# Mutating a minibinder against a Devosiaceae gene transfer agent family protein

Target sequence: MANPIKGEVELEAGDQVYTLRLSVNAIVELEDALGIGINQIAGKFSDTANMRLGDWRTMLWAALRDRHPETSMEMAGDVLTEAGVPAVVAALGQAMQLAFPTAKKEPDRPSRARKRAGTG

Starting binder, 89 residues: SDEEIILIMLMGMLLFAMEAALEIGAMDEEEVEEFRQEFIEKMESSDAEDDEEKREIFAQFAEKLAEIIQKAQRRKRKRRRRRRKEEEE

Co-folded model of the target and the binder:
């Protein structure tokens, strides 16, 4: 069962349900597979004219490997075909939103309290 | 900033998903326009400094859009199974 607090999203493909997650490791694998860094990836996926089917398959592949570590690029393509591009895009959008939390480190200001005589 | 880059990417993915929903008939043009306008209004009424609030708005709309698309895909699979059964005749 997918848990969105953990960044997980369910994707139905035929009679199968897959769990997608774009963990930090998945993002690194995506960077490696596309040959570009996360800022360039963000540019690629910010404009519908720049998006290619292979880019969506590669992101799906990366998202599948967290819970389905045996996933090959060919298997990701099969899942993409079975689920359909619209469903995959929607699920990956949800997973990507969860991959980059806006977690503010609450800085209760301990550095300000560091008047430092500081030798511990 | 990193948050602006991520928000722009998420917007692009959401827009692509809306176009995909229109293409498969999961939503018509009026429904997509209403969906987009409601999204814009929620984003404009949110606290400009509250990134977490903005992300929650994205999550709500992304979840709803995903459900709409999944329902349409389930109906499509059901029709294919019926067609296969008819072909055995």
């Amino acid at each position: 069962m997918a848990n969105p607090i953990k960044g997980e999203v369910e994707l139905e493909a035929g009679d199968q349900v897959y769990t997608l997650r774009l963990s930090v490791n998945a993002i690194v694998e995506l960077e490696d597979a596309l040959g570009i860094g996360i800022n360039q990836i963000a540019g690629k996926f910010s404009d519908t004219a720049n998006m290619r089917l292979g880019d969506w398959r590669t992101m799906l592949w990366a998202a599948l490997r967290d819970r389905h570590p045996e996933t090959s690029m060919e298997m990701a393509g099969d899942v993409l075909t079975e689920a359909g591009v619209p469903a995959v895009v929607a699920a990956l959008g949800q997973a990507m939103q969860l991959a980059f939390p806006t977690a503010k480190k609450e800085p209760d200001r301990p550095s300000r309290a560091r008047k430092r005589a500081g030798t511990g | 900033s990193d948050e602006e880059i991520i928000l722009i990417m998420l917007m692009g993915m959401l827009l692509f998903a809306m176009e995909a929903a229109l293409e498969i008939g999961a939503m018509d043009e009026e429904e997509v326009e209403e969906f987009r306008q409601e999204f814009i209004e929620k984003m404009e009424s949110s606290d400009a400094e509250d990134d977490e609030e903005k992300r929650e708005i994205f999550a709500q709309f992304a979840e709803k859009l995903a459900e709409i698309i999944q329902k349409a895909q389930r109906r499509k699979r059901k029709r294919r199974r019926r067609r296969r059964k008819e072909e055995e005749e």

The site on this gene transfer agent family protein is mainly helical. Binder helix 1 lies across a largely nonpolar surface that includes target Phe45, Trp56, Val89 and Met96. Binder helix 3 runs from target Phe100 and Gln97 past Ala87 to the acidic Glu12 and Asp15.

All structures and binding outcomes here are computed, not measured. Each candidate carries one binder mutation and is compared with the current lead, initially the starting binder.

## 1. p.Phe16Leu

If p.Phe16Leu is made, the binder is predicted to bind the target much worse. In the lead, this helix 1 phenylalanine rests against target Thr48, Met51, Trp56 and Val89. Leucine yields no reliable model of the complex, so its contacts are unknown. It keeps the hydrophobicity but may lack the broad, flat face this patch needs.

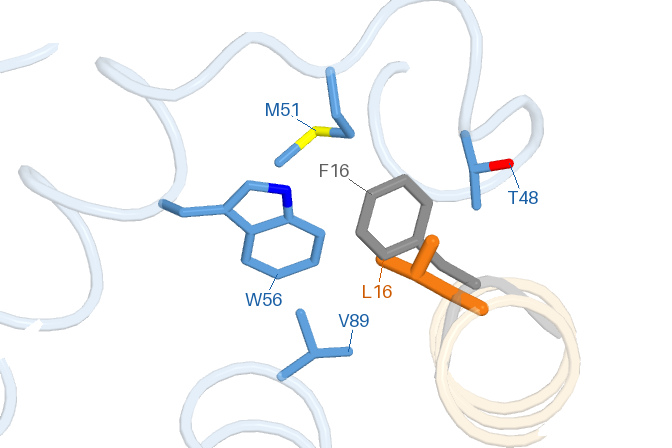
p.Phe16Leu near target Thr48, Met51, Trp56 and Val89, with the old side chain gray, the new one orange and target residues blue. These views use one predicted model apiece and draw its polar contacts as dashes; the text counts only contacts that most of the models share.

## 2. p.Gly12Lys

p.Gly12Lys likely makes the binder tighter than the current lead. The helix 1 glycine only grazes target Phe45, Ser46, Thr48 and Met51, whereas lysine settles against Ser46. Binder Met9 gains a backbone hydrogen bond with that serine, although some contacts elsewhere lapse. Added surface and lysine's greater helix propensity may both contribute. The mutation is carried forward.

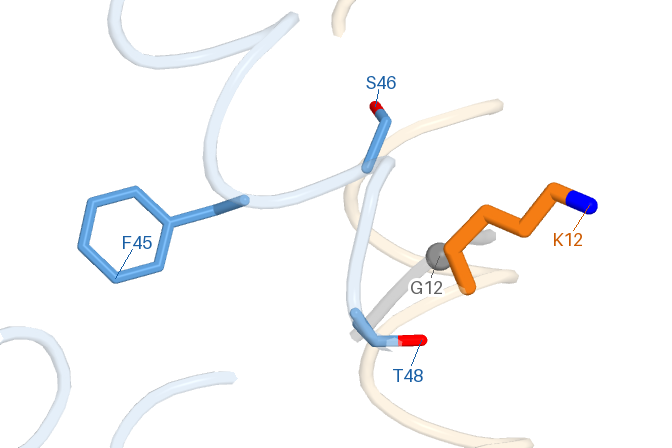
p.Gly12Lys beside target Phe45, Ser46 and Thr48.

## 3. p.Leu10Asn

With p.Leu10Asn, binding would probably be severely compromised. The helix 1 leucine lies against target Met96 and Gln97, and with asparagine the binder cannot be placed with confidence. A polar amide is costly to remove from water and presumably replaces this nonpolar contact poorly.

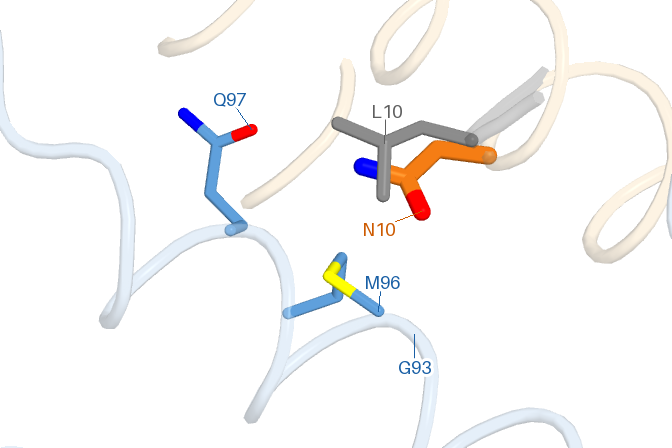
p.Leu10Asn near target Gly93, Met96 and Gln97.

## 4. p.Phe58Tyr

If p.Phe58Tyr is made, the binder is expected to bind better. The helix 3 phenylalanine covers target Gly93 and Gln97. Tyrosine keeps these contacts and adds a hydrogen bond to the Gly93 backbone. Glycine leaves its main chain accessible, which plausibly suits a ring tipped with a hydroxyl. This candidate becomes the current lead.

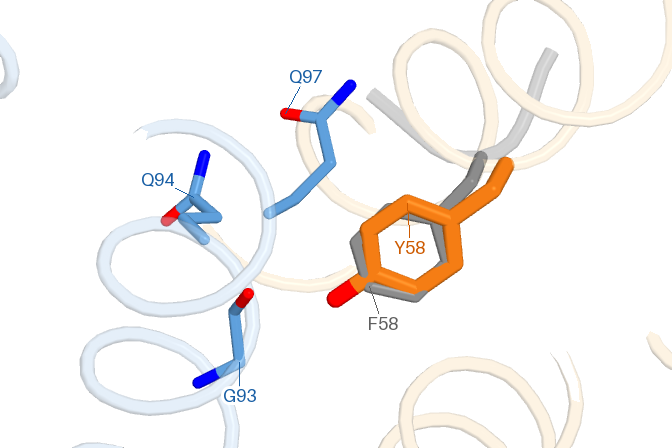
p.Phe58Tyr with target Gly93, Gln94 and Gln97.

## 5. p.Arg55Tyr

p.Arg55Tyr likely makes the binder looser than the current lead. From helix 3, arginine hydrogen-bonds to the backbone of target Gln97 and Phe100 and touches Thr102. Tyrosine contacts Gln97 and Thr102 without those bonds, and binder Tyr58 loses its bond to target Gly93. Backbone carbonyls near a helix end probably favor arginine's flexible reach and multiple donors.

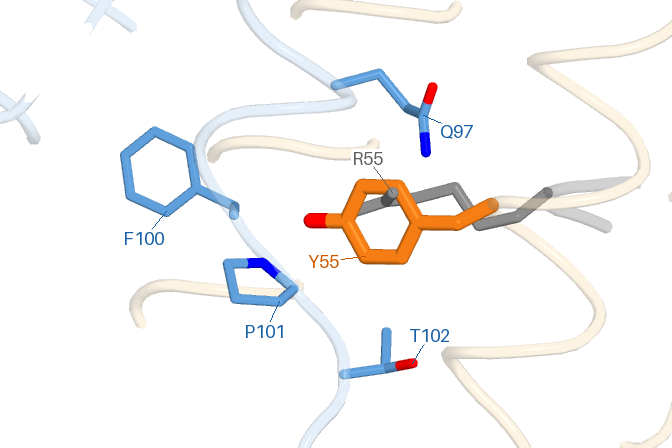
p.Arg55Tyr beside target Gln97, Phe100, Pro101 and Thr102.

## 6. p.Tyr58Met

With p.Tyr58Met, binding would probably be greatly weakened. Tyrosine covers target Gly93 and Gln97 and bonds to the Gly93 backbone, while methionine merely brushes Gln97. Despite new contacts elsewhere, binder Met13 and Ala17 both lose target Val89. The ring may therefore help seat helix 1 as well.

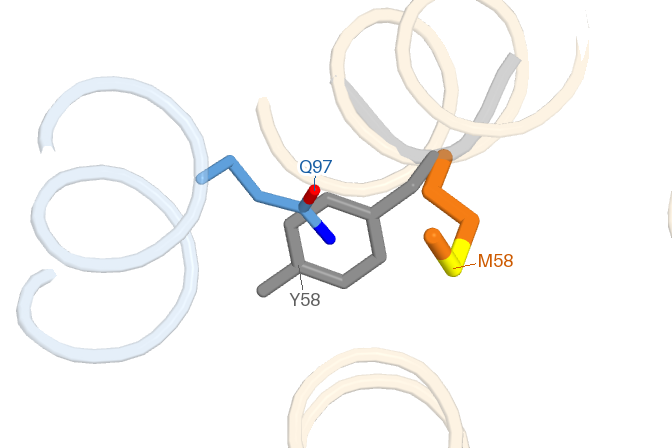
p.Tyr58Met near target Gln97, with the old binder superposed on the new pose.

## 7. p.Glu63Asp

If p.Glu63Asp is made, the binder is predicted to bind far worse. This helix 3 glutamate has only marginal contact with target Gln94, yet aspartate gives no dependable binding pose. The contacts do not explain so large an effect. Aspartate's lower helix propensity is one possible cause.

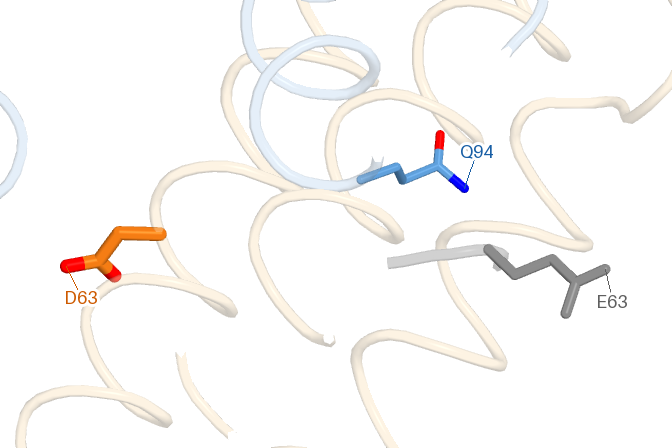
p.Glu63Asp near target Gln94, with the variant superposed on the earlier design's pose.

## 8. p.Met9Tyr

p.Met9Tyr likely makes the binder much looser than the current lead. The helix 1 methionine fits among target Ala42, Phe45 and Met96 and has a backbone hydrogen bond with Ser46. The tyrosine complex cannot be modelled reliably. A slender, flexible chain may follow this surface in a way that a rigid ring cannot.

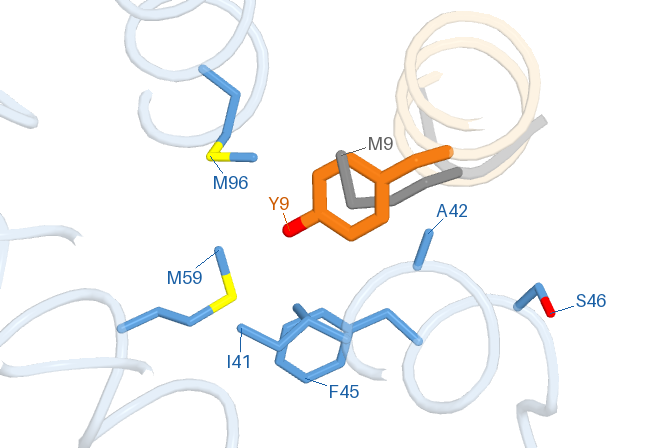
p.Met9Tyr among target Ala42, Phe45, Ser46 and Met96.

## 9. p.Glu53Gly

With p.Glu53Gly, binding would probably be about the same. Neither residue at this helix 3 position contacts the target consistently. Binder Arg77 loses a hydrogen bond to the target Gly14 backbone and Arg81 its salt bridge with target Asp15, suggesting that these outlying links contribute little. The lead retains glutamate.

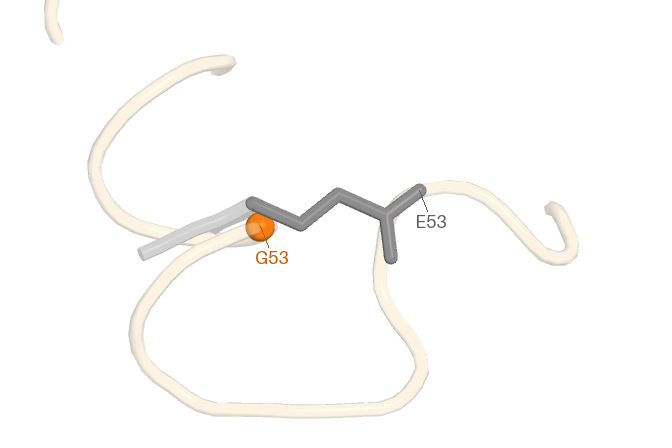
p.Glu53Gly, with no target residue close enough to be drawn.

## 10. p.Phe16Met

If p.Phe16Met is made, the binder is expected to bind much worse. In the current lead, phenylalanine spans target Thr48, Trp56, Val85 and Val89. Methionine reaches only Phe45 and Trp56, and binder Met13 and Ala17 lose target Val89 as helix 1 contacts rearrange. Together with the leucine result, this suggests that hydrophobicity cannot substitute for the ring.

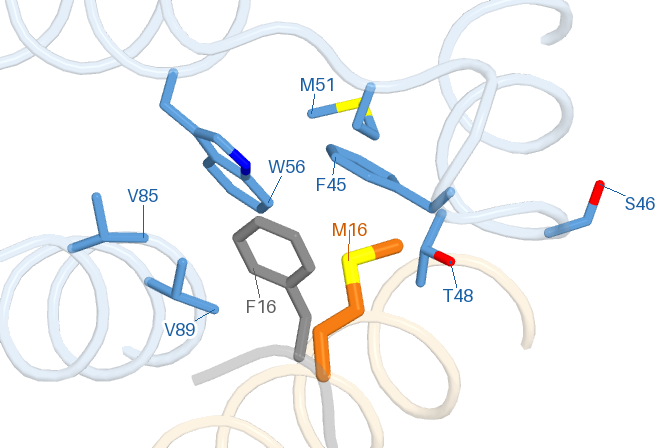
p.Phe16Met among target Phe45, Thr48, Trp56, Val85 and Val89.

## 11. p.Gln73Met

p.Gln73Met likely leaves the binder neither tighter nor looser. The helix 3 glutamine hydrogen-bonds to the backbone of target Ala83, while methionine only skims Glu82, Ala83 and Gly84. The bond between binder Met9 and target Ser46 also lapses. The glutamine's bond may be worth little because water competes for it. The lead is unchanged.

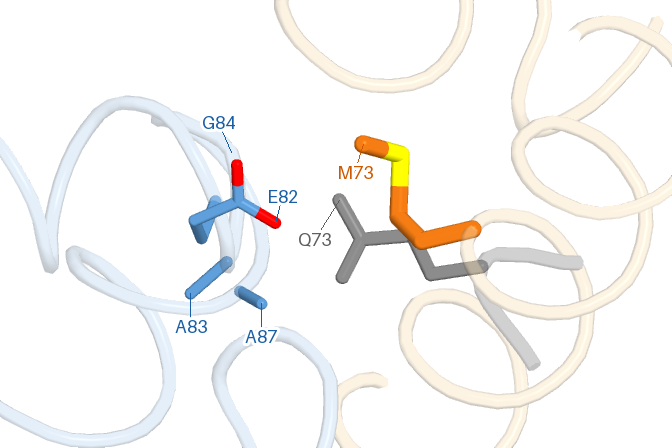
p.Gln73Met beside target Glu82, Ala83 and Gly84.

## 12. p.Arg81Lys

With p.Arg81Lys, binding would probably be essentially unaffected. Arginine, late in helix 3, forms a salt bridge with target Asp15. Lysine keeps the charge but finds no lasting target partner. As in candidate 9, this bridge appears dispensable, and the lead keeps arginine.

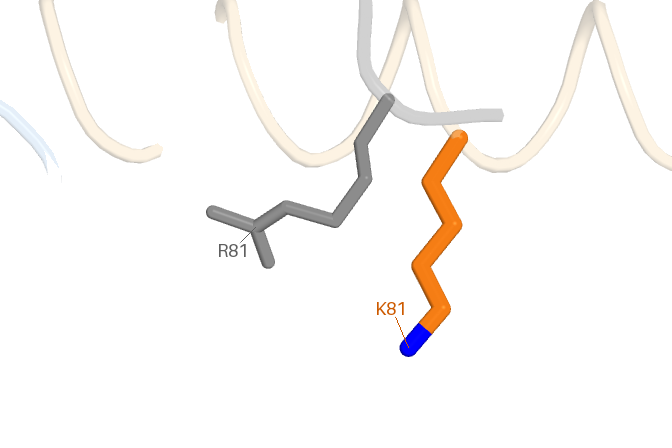
p.Arg81Lys, with the old binder superposed on the new pose and no target residue near enough to be drawn.

## 13. p.Ala66Arg

If p.Ala66Arg is made, the binder is predicted to bind better. The helix 3 alanine scarcely reaches target Gln94. Arginine extends along target Ala90, Ala91 and Gln94, hydrogen-bonding to Gln94 and the Glu10 backbone. Binder Ala17 also gains contact with target Pro86. Arginine's aliphatic stem and polar tip seem to match this mixed surface, linking a target helix and strand. The mutation joins the current lead.

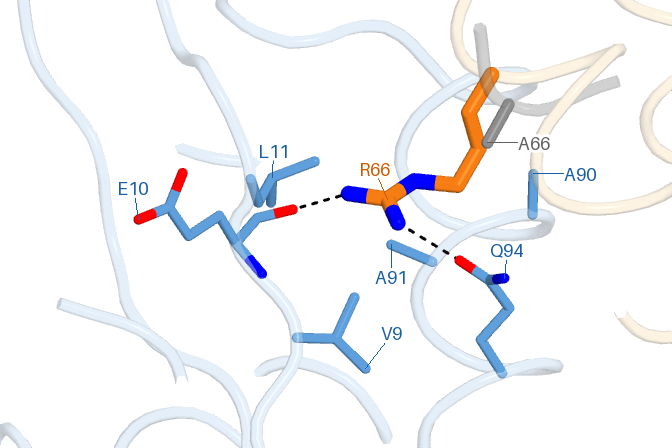
p.Ala66Arg with target Glu10, Ala90, Ala91 and Gln94.

## 14. p.Leu10Ser

p.Leu10Ser likely makes the binder far looser than the current lead. Leucine contacts target Gly93, Met96 and Gln97. Serine hydrogen-bonds to Gln97 and the Gly93 backbone but gives up Met96, and binder Tyr58 loses its own bond to Gly93. As with asparagine, polarity apparently cannot make up for lost nonpolar bulk, even when new hydrogen bonds form.

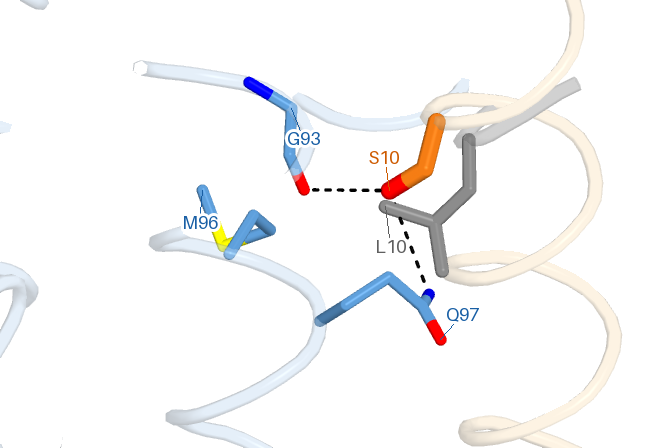
p.Leu10Ser with target Gly93, Met96 and Gln97.

## 15. p.Phe16Tyr

With p.Phe16Tyr, binding would probably be little changed. Tyrosine preserves phenylalanine's contacts with target Thr48, Trp56 and Val89 and adds a hydrogen bond to Trp56. Its tolerance, unlike that of leucine or methionine, points to the ring as the essential feature. The new bond may only repay the cost of desolvating the hydroxyl. Phenylalanine stays in the lead.

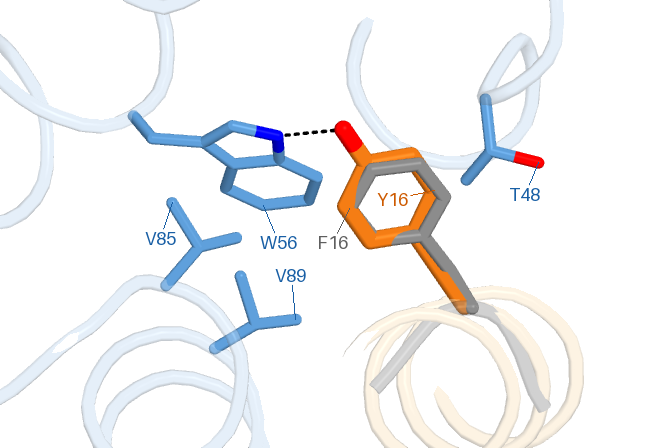
p.Phe16Tyr among target Thr48, Trp56, Val85 and Val89.

## 16. p.Ala17Gln

If p.Ala17Gln is made, the binder is expected to bind far worse. The helix 1 alanine nestles against target Pro86, Val89 and Ala90. Glutamine loses Pro86, while binder Met13 loses target Val89 and Tyr58 loses contact with target Gly93. The longer, polar side chain probably disrupts a close approach between helices.

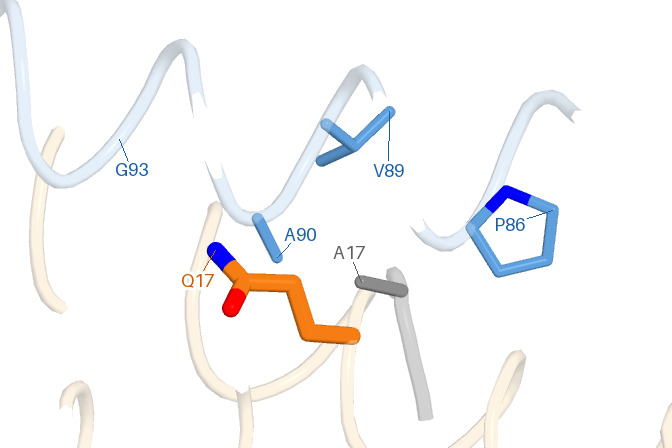
p.Ala17Gln against target Pro86, Val89 and Ala90.

## 17. p.Met13Leu

p.Met13Leu likely makes the binder much looser than the current lead. From the middle of helix 1, methionine reaches target Trp56, Met59, Val89, Leu92 and Gly93. Leucine keeps Trp56 and Val89 and picks up Phe45, but misses Met59, Leu92 and Gly93. The shorter, branched chain seems unable to reach as far into this hydrophobic pocket.

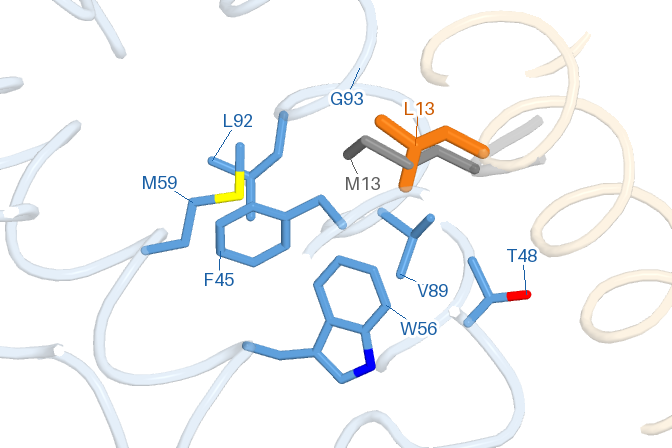
p.Met13Leu among target Phe45, Trp56, Met59, Val89, Leu92 and Gly93.

## 18. p.Tyr58Lys

With p.Tyr58Lys, binding would probably be severely impaired. In the current lead, tyrosine lies over target Gly93 and Gln97 and bonds to the Gly93 and Gln94 backbone. Lysine retains only the Gln97 contact, and binder Leu10 and Ala17 also lose contacts. As with methionine, a flexible chain appears to be a poor substitute for a flat ring over glycine.

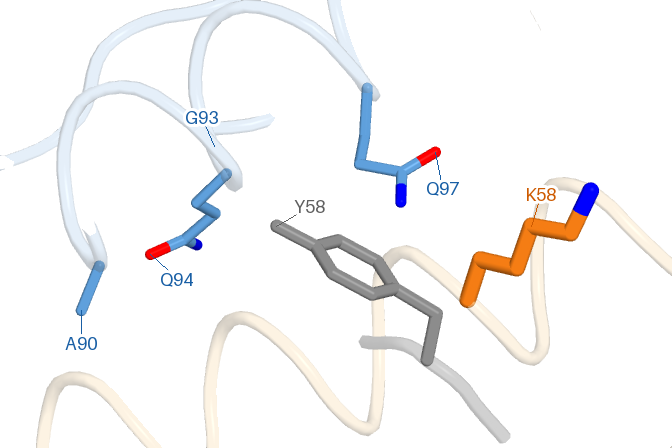
p.Tyr58Lys near target Gly93, Gln94 and Gln97.

## 19. p.Met9Leu

If p.Met9Leu is made, the binder is predicted to bind much worse. Leucine keeps methionine's contacts with target Ala42, Phe45 and Met96 and adds Ile41, but the backbone bond with Ser46 is lost. That bond is unlikely to be the whole explanation, since candidate 11 loses it without penalty. Binder Met13 also loses target Val89, and Phe16 loses target Thr48. Branched leucine, like bulky tyrosine, may unsettle helix 1.

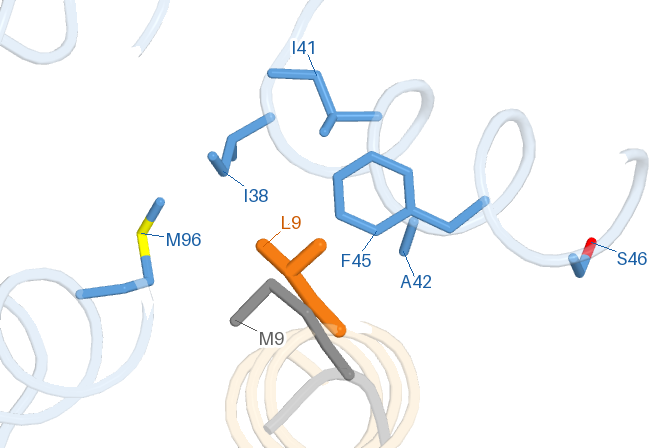
p.Met9Leu among target Ile41, Ala42, Phe45, Ser46 and Met96.

## Final design

Candidate 13 is the best overall, combining p.Gly12Lys, p.Phe58Tyr and p.Ala66Arg. Its interface is modelled with confidence, and it is predicted to bind far better than the starting binder.

Final sequence: SDEEIILIMLMKMLLFAMEAALEIGAMDEEEVEEFRQEFIEKMESSDAEDDEEKREIYAQFAEKLREIIQKAQRRKRKRRRRRRKEEEE

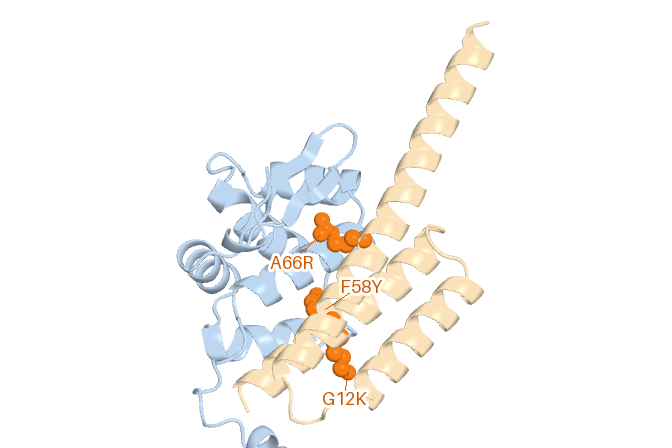
The final complex, with the target pale blue, the binder pale orange and side chains that differ from the start as orange spheres.

## What the predictions favor

On binder helix 1, the predictions favor a closely fitted nonpolar face. This means unbranched methionines at position 9, against target Phe45 and Met96, and at position 13, reaching target Met59 and Leu92. It also means leucine at 10, an aromatic ring at 16 against target Trp56 and Val89, and a small alanine at 17. Alongside that face, lysine is preferred to glycine at 12.

On binder helix 3, they favor side chains that both cover the target and hydrogen-bond to its backbone: Arg55 at target Gln97 and Phe100, Tyr58 over target Gly93, and Arg66 between target Gln94 and Glu10. Binder positions 53, 73 and 81 tolerate the mutations tried.

The changes to avoid are small polar residues at binder position 10, nonaromatic residues at 16 or 58, a long polar chain at 17, leucine at 9 or 13, tyrosine at 9 or 55, and aspartate at 63. An added hydrogen bond is predicted to help only where the existing nonpolar fit is preserved, and even then not always.